User: The target is a cyclic nucleotide-binding protein from Legionella.

Target sequence: MDTLEILKSSELFSNLSDTQLVQLVSLCHQEHFENGDFLINEGDCPGPCFLIVSGRVQVYRERGYDRKWQLAELGPGAILGELAIIDGLPRSASIVALEDTEALAIDEEDFKKMMENNPLIALNLLPHIAKILRRTQDELYLTTFVLK

Starting binder: HKVSEELLDKAYNLGVKLLKKYVKKGDLWEIGANDEEIEKGVIMPMYLFVNGRIIYAIILIDKKDKISYSIKEVEDPEEARKFAEEFLNQ

Folding the sequences together gives this model.
Amino acid sequence: MDTLEILKSSELFSNLSDTQLVQLVSLCHQEHFENGDFLINEGDCPGPCFLIVSGRVQVYRERGYDRKWQLAELGPGAILGELAIIDGLPRSASIVALEDTEALAIDEEDFKKMMENNPLIALNLLPHIAKILRRTQDELYLTTFVLK
Amino acid sequence: HKVSEELLDKAYNLGVKLLKKYVKKGDLWEIGANDEEIEKGVIMPMYLFVNGRIIYAIILIDKKDKISYSIKEVEDPEEARKFAEEFLNQ
Repeated sequence: MDTLEILKSSELFSNLSDTQLVQLVSLCHQEHFENGDFLINEGDCPGPCFLIVSGRVQVYRERGYDRKWQLAELGPGAILGELAIIDGLPRSASIVALEDTEALAIDEEDFKKMMENNPLIALNLLPHIAKILRRTQDELYLTTFVLK
Repeated sequence: HKVSEELLDKAYNLGVKLLKKYVKKGDLWEIGANDEEIEKGVIMPMYLFVNGRIIYAIILIDKKDKISYSIKEVEDPEEARKFAEEFLNQ
């Protein structure tokens, strides 16, 4: 799947024209990560969000000796680190490349300007957050045991 | 009785191993876990999301530090909770 197809399949960029998508790609920093490279370290100050174009990443938070409290593998089309742009809080998880990975890096200021210049991105942000909220509620229900 | 971090890690790693059996090469997936003290010991509910599926594991570390578990593919979180209750009431 090429970069434009990946962007068209994403929640945030799905309603943009091909011309807008090409302009979006040209304004972002394209970054390459090798196996083992970190895209984001848990606890860092807010920085860019990433859209994965190709490759695979592992997302995790640590607790205890060797436990990775949340552990996921994500690939092309995944958007990572976008919540920190919204709330300004420290990075909540670490993200490391599992293979050669190509990503679009979008700085906080550029992301905000993209939303101002392309209102469809801002409109898509609300369903994206709602999906995260519902998933988080499911995760909480799956991992908490209410005793009465 | 207090469960050591090493035993919690052992239970967690067992759960990850069990859940990853449902993961095929190239799949996108997510595993989450928690641990919680109850009267019988410490429970560790765990889940795997993969290909729209939910695989749920419930692990018990009893007061004698013995690990037991049960695992099931469920349609929704409510089914997982009922499964965990059945496991704990055995």

Every structure and binding outcome here is a computed prediction, not a measurement.

In the first trial, does changing the binder's glutamate 30 to tyrosine, alanine 80 to phenylalanine and leucine 88 to phenylalanine reduce its affinity?

Expert: Yes, predicted affinity falls sharply. Originally, binder Glu30 forms a salt bridge with target Arg135, Ala80 grazes target Leu142, and Leu88 rests on target Phe145. The variant cannot be placed reliably, so contacts cannot identify a culprit. The starting binder remains the template, the design on which further replacements are made.

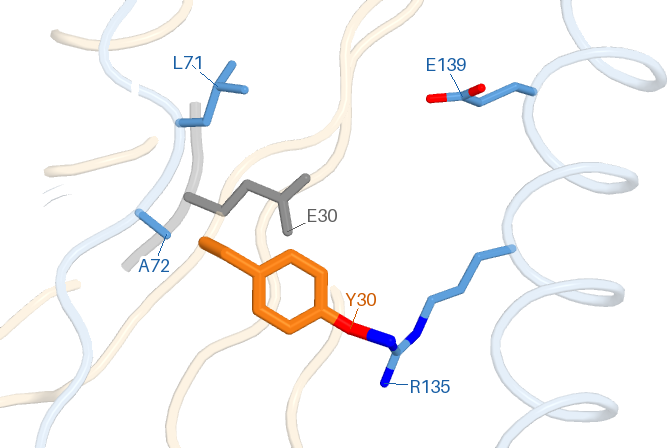
Glutamate 30 to tyrosine, with the old side chain gray, the new one orange, and target Ala72, Arg135 and Glu139 blue. Dashes in these pictures mark polar contacts in a single prediction; only those that persist from model to model count as bonds in the text.

User: Are leucine 28 to tyrosine, alanine 33 to glutamate and aspartate 35 to arginine bad news for binding?

Expert: Yes, predicted binding suffers, and the template stays. Binder Tyr28 reaches beyond the leucine's partner, target Leu74, to Arg56, Gly75 and their neighbors, while binder Glu33 meets target Trp69. However, reversing the charge at binder position 35 removes a salt bridge to target Arg63, and bridges to target Arg67 and Arg135 also disappear. These losses may outweigh the extra packing.

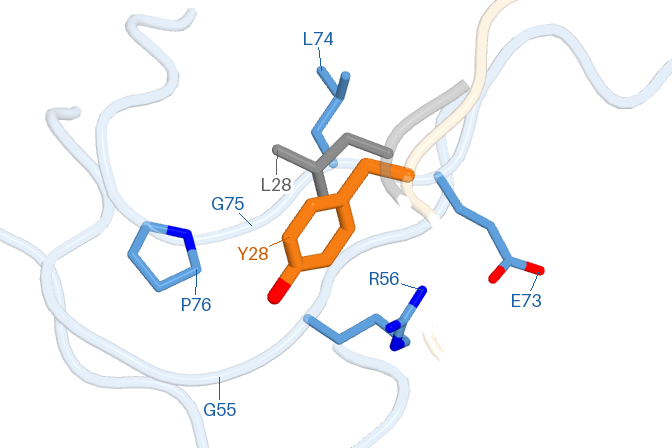
Leucine 28 to tyrosine beside target Arg56, Leu74 and Gly75.

User: True or false: leucine 8 to alanine with glutamate 30 to aspartate would cost some binding.

Expert: False; predicted binding is about the same, and the template is kept. Position 8, in the binder's first helix, shifts from target Arg67 to Trp69. The shorter binder Asp30 loses the bridge to target Arg135 and still sits near the target's negative Glu139. That bridge may be dispensable, or its loss offset.

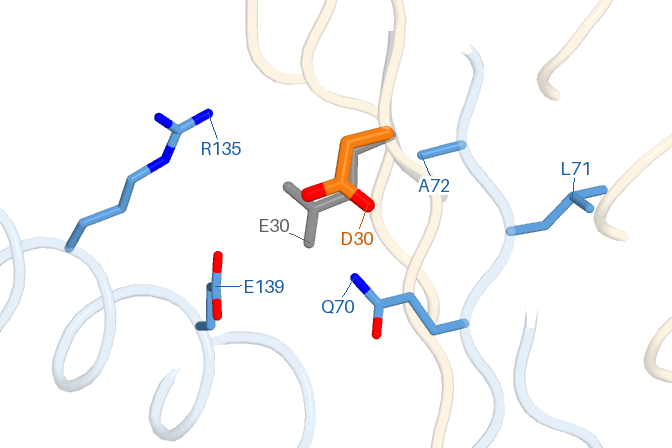
Glutamate 30 to aspartate near target Ala72, Arg135 and Glu139.

User: Tell me whether the variant with isoleucine 31 to lysine and glutamate 78 to leucine gains or loses affinity.

Expert: Neither; modelled affinity is essentially unchanged, so the template stands. Binder position 31 hydrogen-bonds to target Leu71 through the backbone, which lysine can do just as isoleucine does. Binder position 78 only brushes target Tyr141 with either side chain.

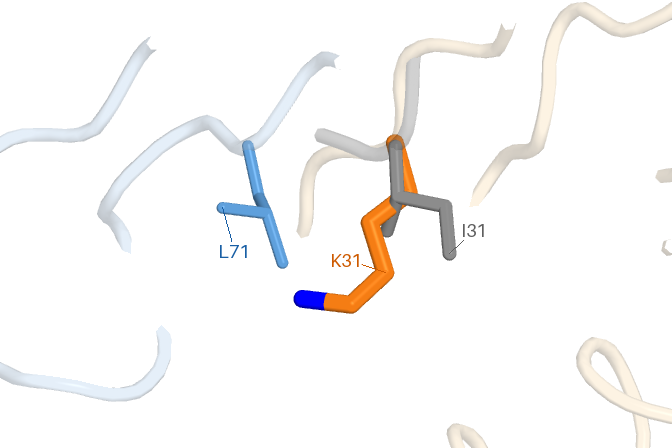
Isoleucine 31 to lysine next to target Leu71.

User: Estimate whether leucine 8 to proline with leucine 28 to aspartate improves, impairs or maintains binding.

Expert: It is predicted to improve binding greatly, and this becomes the template. Binder Pro8 lies against target Trp69 instead of Arg67. In the binder's loop, Asp28 keeps the contact with target Leu74 and adds a salt bridge to Arg56 and a hydrogen bond to the Gly75 backbone. Leucine's side chain can make neither, which may explain the gain, though the two replacements are not separated.

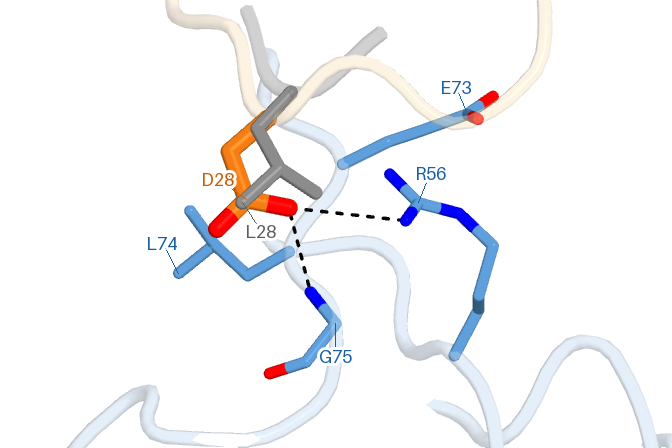
Leucine 28 to aspartate among target Arg56, Leu74 and Gly75.

User: Do aspartate 27 to glutamate, tryptophan 29 to isoleucine and glutamate 30 to tyrosine reduce affinity?

Expert: No, they raise predicted affinity, and all three enter the template. Binder Glu27 keeps a backbone hydrogen bond to target Arg56. Binder Ile29 gives up tryptophan's packing on target Leu71 and Ala72 but stays paired with Glu73, which gains a salt bridge from binder Lys20. Binder Tyr30 trades its predecessor's salt bridge for packing across target Ala72, Leu74 and Arg135, plausibly easing repulsion from Glu139. The gain comes despite binder Asp28 losing its own bridge, and it shows that the first trial did not rule out this tyrosine.

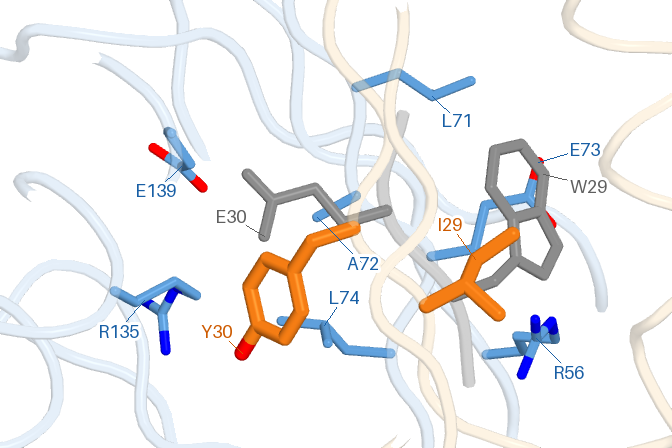
Glutamate 30 to tyrosine and tryptophan 29 to isoleucine, with target Ala72, Glu73, Leu74 and Arg135.

User: Real talk, are alanine 33 to serine and proline 77 to asparagine bad news?

Expert: Yes, computed binding suffers badly, and neither is kept. Binder Ser33 retains the backbone bond to target Trp69 but loses alanine's packing there, and binder Pro8, Asp9 and Asp35 also let go of that tryptophan. Binder Asn77 preserves proline's contacts and adds a hydrogen bond to target Asp138. Disruption around target Trp69 is one possible cause; losing proline's rigidity is another.

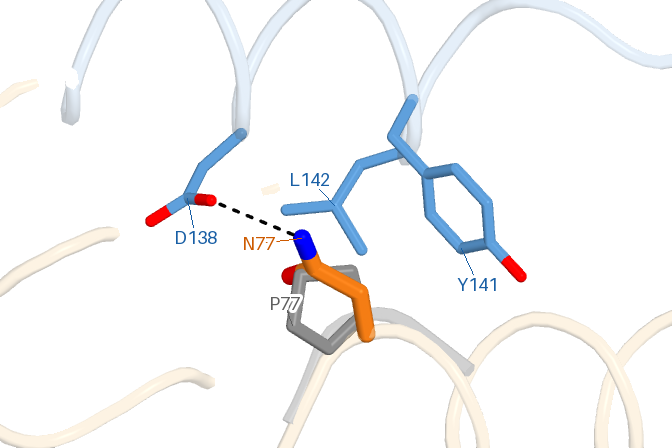
Proline 77 to asparagine facing target Asp138, Tyr141 and Leu142.

User: True or false: glutamate 27 to glutamine with alanine 84 to arginine would cost some binding.

Expert: True, binding is predicted to drop, so the template stays. Binder Gln27 keeps the backbone bond to target Arg56, and Arg84, in the binder's second helix, still touches target Phe145. Nearby, binder Arg81 loses its hydrogen bond to the target's Thr144 backbone, but other bonds form, so the contacts give no clear explanation.

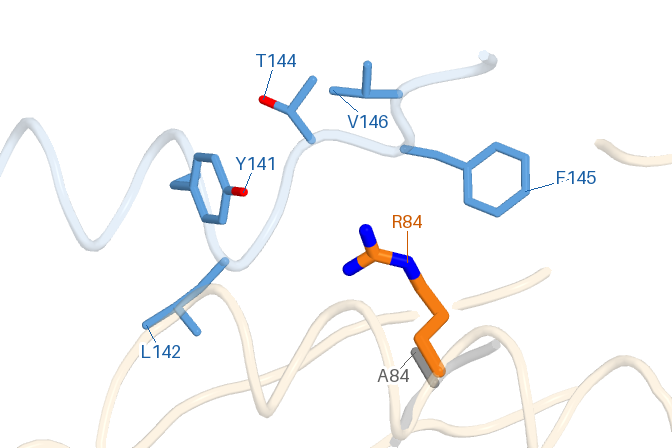
Alanine 84 to arginine near target Tyr141, Thr144 and Phe145.

User: Does the variant with lysine 20 to glycine, isoleucine 29 to leucine and alanine 33 to glutamine gain or lose affinity?

Expert: It loses a great deal of predicted affinity and is set aside. Binder Gly20 cannot keep lysine's salt bridge to target Glu73 and may loosen its own helix. Binder Leu29 stays paired with that glutamate, but binder Gln33 loses the backbone bond to target Trp69, from which binder Pro8 and Asp9 also detach. Any of these losses could contribute.

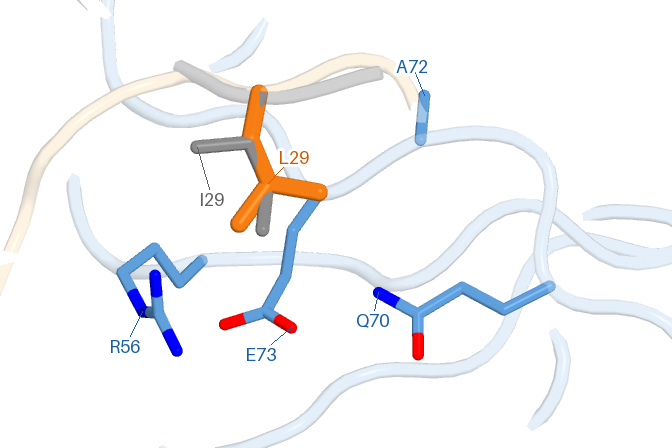
Isoleucine 29 to leucine beside target Ala72 and Glu73.

User: What is your estimate for tyrosine 12 to phenylalanine, isoleucine 29 to tyrosine and proline 77 to alanine: do they improve, impair or maintain binding?

Expert: They are expected to impair it, leaving the template as it is. Binder Phe12 still meets target Trp69, and binder Tyr29 adds a hydrogen bond to target Glu73. Against that, binder Ala77 lacks proline's contact with target Asp138, and binder Ile31 stops packing against target Leu71. The lost packing may matter more than the new contacts.

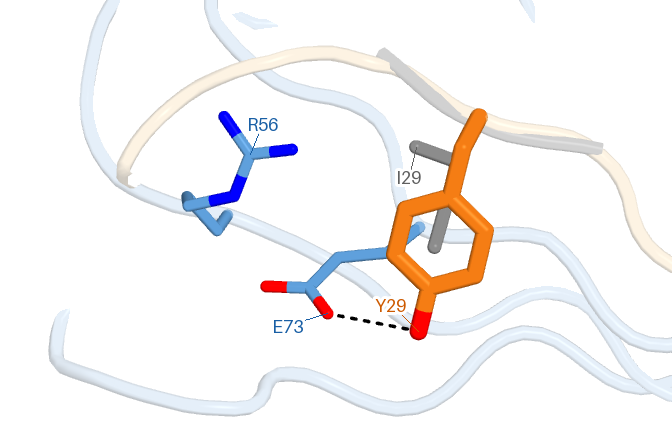
Isoleucine 29 to tyrosine with target Arg56 and Glu73.

User: Do glutamate 36 to phenylalanine and alanine 80 to glutamate reduce affinity?

Expert: Yes, modelled affinity drops steeply, and the template holds. Both original residues hardly reach the target. Binder Phe36 now contacts target Thr143 and Leu147, while binder Ile43 and Pro45 lose their hold on target Phe145 and Thr143, respectively. Binder Glu80 puts a charge against the target's hydrophobic Leu142. Displaced packing and a poorly accommodated charge are both plausible costs.

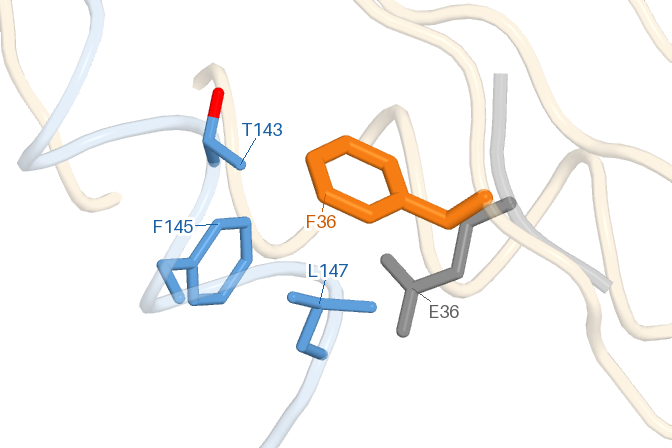
Glutamate 36 to phenylalanine near target Thr143, Phe145 and Leu147.

User: Is it bad news to change glycine 32 to isoleucine, aspartate 35 to isoleucine and alanine 84 to tyrosine?

Expert: Yes, predicted binding suffers heavily, so none carries forward. Where glycine made little contact, binder Ile32 sits against target Lys68, Glu139 and Thr143, possibly acting as a wedge. Binder Ile35 swaps a salt bridge to target Arg67 for a backbone bond and packing, and the bulky binder Tyr84 loses target Phe145. Several contacts with target Trp69 vanish too.

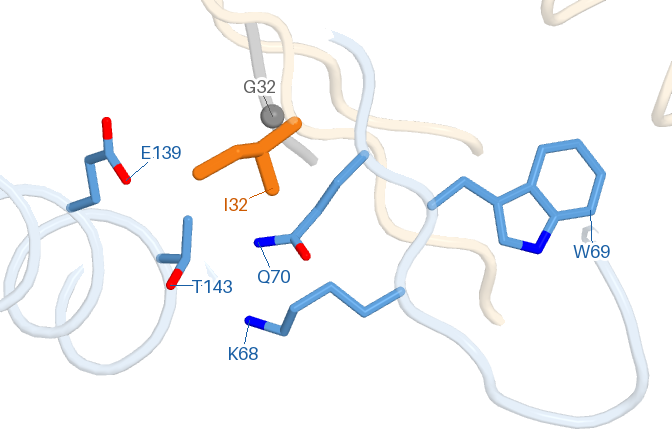
Glycine 32 to isoleucine among target Lys68, Trp69, Glu139 and Thr143.

User: True or false: lysine 20 to threonine, asparagine 34 to histidine and alanine 84 to leucine would cost some binding.

Expert: True, the computed loss is large, and the template is unchanged. Binder His34 touches target Lys68 and Thr143 as asparagine does. Binder Thr20, short and neutral, forfeits the bridge to target Glu73, and binder Leu84 has no lasting contact with target Phe145. Even a hydrophobic residue may be too large for that alanine's place.

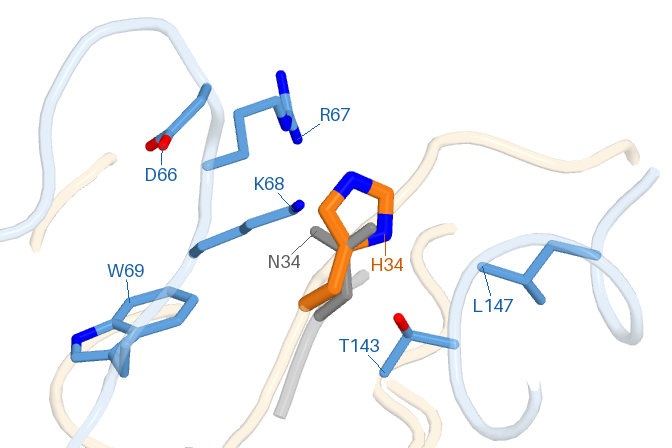
Asparagine 34 to histidine near target Lys68, Trp69 and Thr143.

User: Tell me whether glutamate 27 to aspartate with glutamate 36 to aspartate gains or loses affinity.

Expert: It loses predicted affinity, so the template keeps both glutamates. The shortened binder loop residues behave as before, with Asp27 bonding through its backbone to target Arg56 and Asp36 skimming target Phe145. Binder Asp9 loses its hydrogen bond to target Trp69, but the local contacts do not explain the decline.

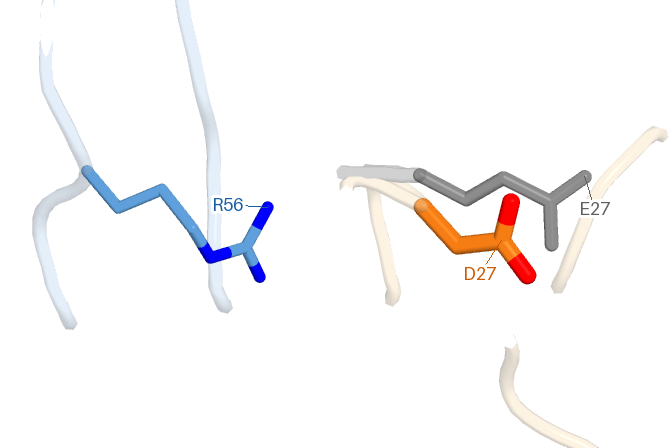
Glutamate 27 to aspartate beside target Arg56.

User: Estimate whether tyrosine 12 to histidine, alanine 33 to glutamine and methionine 44 to serine improve, impair or maintain binding.

Expert: They are predicted to impair it and are not adopted. All three binder positions contact target Trp69 in the template. His12 and Gln33 still do, but the small, polar Ser44 does not, and binder Pro8, Asp9 and Asp35 lose their contacts with it. Although other residues move in, the ring is probably less well enclosed.

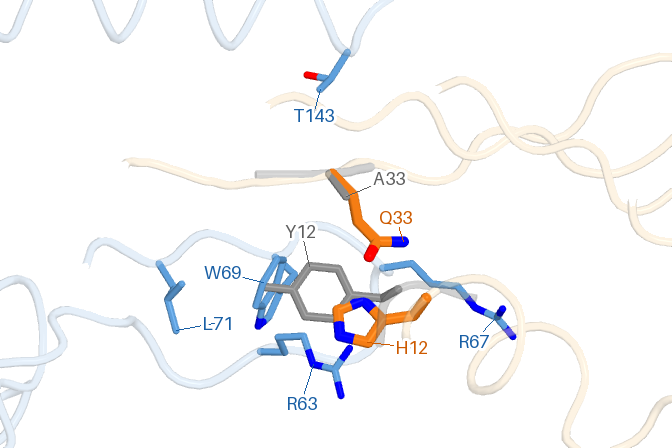
Alanine 33 to glutamine and tyrosine 12 to histidine around target Arg67, Trp69 and Leu71.

User: Do tyrosine 12 to tryptophan, isoleucine 31 to glutamate and proline 45 to alanine reduce affinity?

Expert: Yes, predicted affinity is far lower, and the template stays. Binder Glu31 keeps its backbone bond to target Leu71 but brings a negative charge near target Glu73, a likely repulsion that the earlier, tolerated lysine avoids. Binder Trp12 stays on target Trp69 while other partners of that ring fall away, and binder Ala45 meets target Phe145 instead of Thr143.

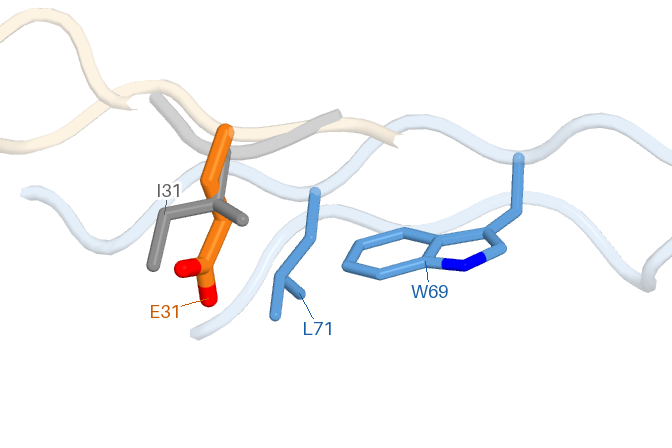
Isoleucine 31 to glutamate with target Trp69 and Leu71.

User: Are isoleucine 43 to lysine and tyrosine 47 to asparagine bad news for binding?

Expert: No, the prediction is roughly neutral, and the template is retained. On the binder's second strand, Lys43 leaves target Phe145 to pack against Val146 and bond to its backbone. Binder Asn47 still touches target Glu139 and Leu142 but loses tyrosine's hydrogen bond and its contact with target Thr143. New packing on target Val146 and Leu147 may compensate.

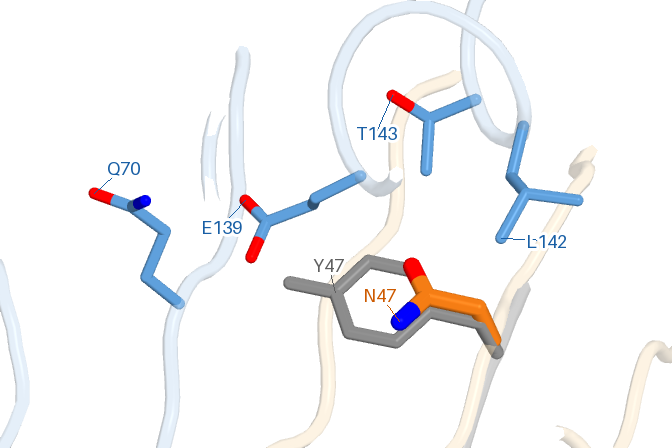
Tyrosine 47 to asparagine facing target Glu139, Leu142 and Thr143.

User: True or false: isoleucine 29 to leucine with alanine 33 to glutamine would cost some binding.

Expert: True, modelled binding falls greatly, and the template stands. Binder Leu29 keeps isoleucine's contacts with target Glu73, whereas binder Gln33 loses alanine's backbone bond and packing with target Trp69. Binder Pro8, Asp9 and Tyr12 leave that tryptophan as well. The pair is therefore harmful even with binder Lys20 intact. The contacts point toward the glutamine, although neither replacement appears alone.

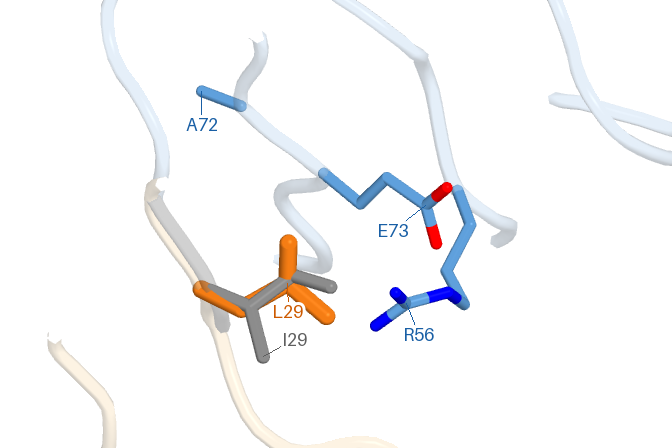
Isoleucine 29 to leucine near target Arg56, Ala72 and Glu73.

User: Which design comes out best overall?

Expert: The best is the current template: HKVSEELPDKAYNLGVKLLKKYVKKGEDIYIGANDEEIEKGVIMPMYLFVNGRIIYAIILIDKKDKISYSIKEVEDPEEARKFAEEFLNQ

It carries leucine 8 to proline, aspartate 27 to glutamate, leucine 28 to aspartate, tryptophan 29 to isoleucine and glutamate 30 to tyrosine. Its interface is confidently modelled, and it is predicted to bind far better than the starting binder.

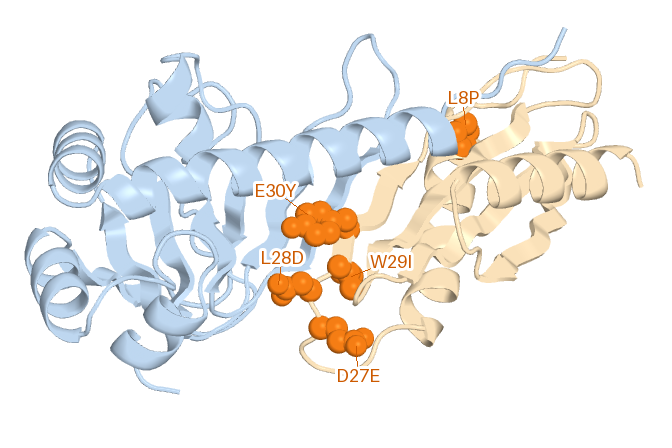
The whole final complex, with the target pale blue, the binder pale orange and side chains that differ from the start as orange spheres.

User: What does this target want from a binder?

Expert: The predictions favor a binder strand whose positions 29, 31 and 33 pair backbone to backbone with target Glu73, Leu71 and Trp69. Beside it, they favor an aspartate at binder position 28 that bonds to the target's Gly75 backbone, an uncharged aromatic at 30 against target Leu74 and Arg135, and a positive Lys20 facing target Glu73.

Two hydrophobic areas complete the interface. Target Trp69 is surrounded by binder Pro8, Tyr12, Met44 and a small Ala33. The target stretch from Tyr141 to Phe145 is covered by mostly nonpolar or aromatic binder residues, including Pro45, Phe49, Tyr56, Pro77, Ala84 and Leu88, with some freedom at positions 43 and 47.

The predictions disfavor enlarging binder Gly32, Ala33, Ala80 or Ala84, replacing binder Tyr12 or Pro77, and placing an acid at binder position 31. These replacements all come in combinations, so each warning is an inference. The most consistent preference is to keep the small residues small and preserve the packing around target Trp69.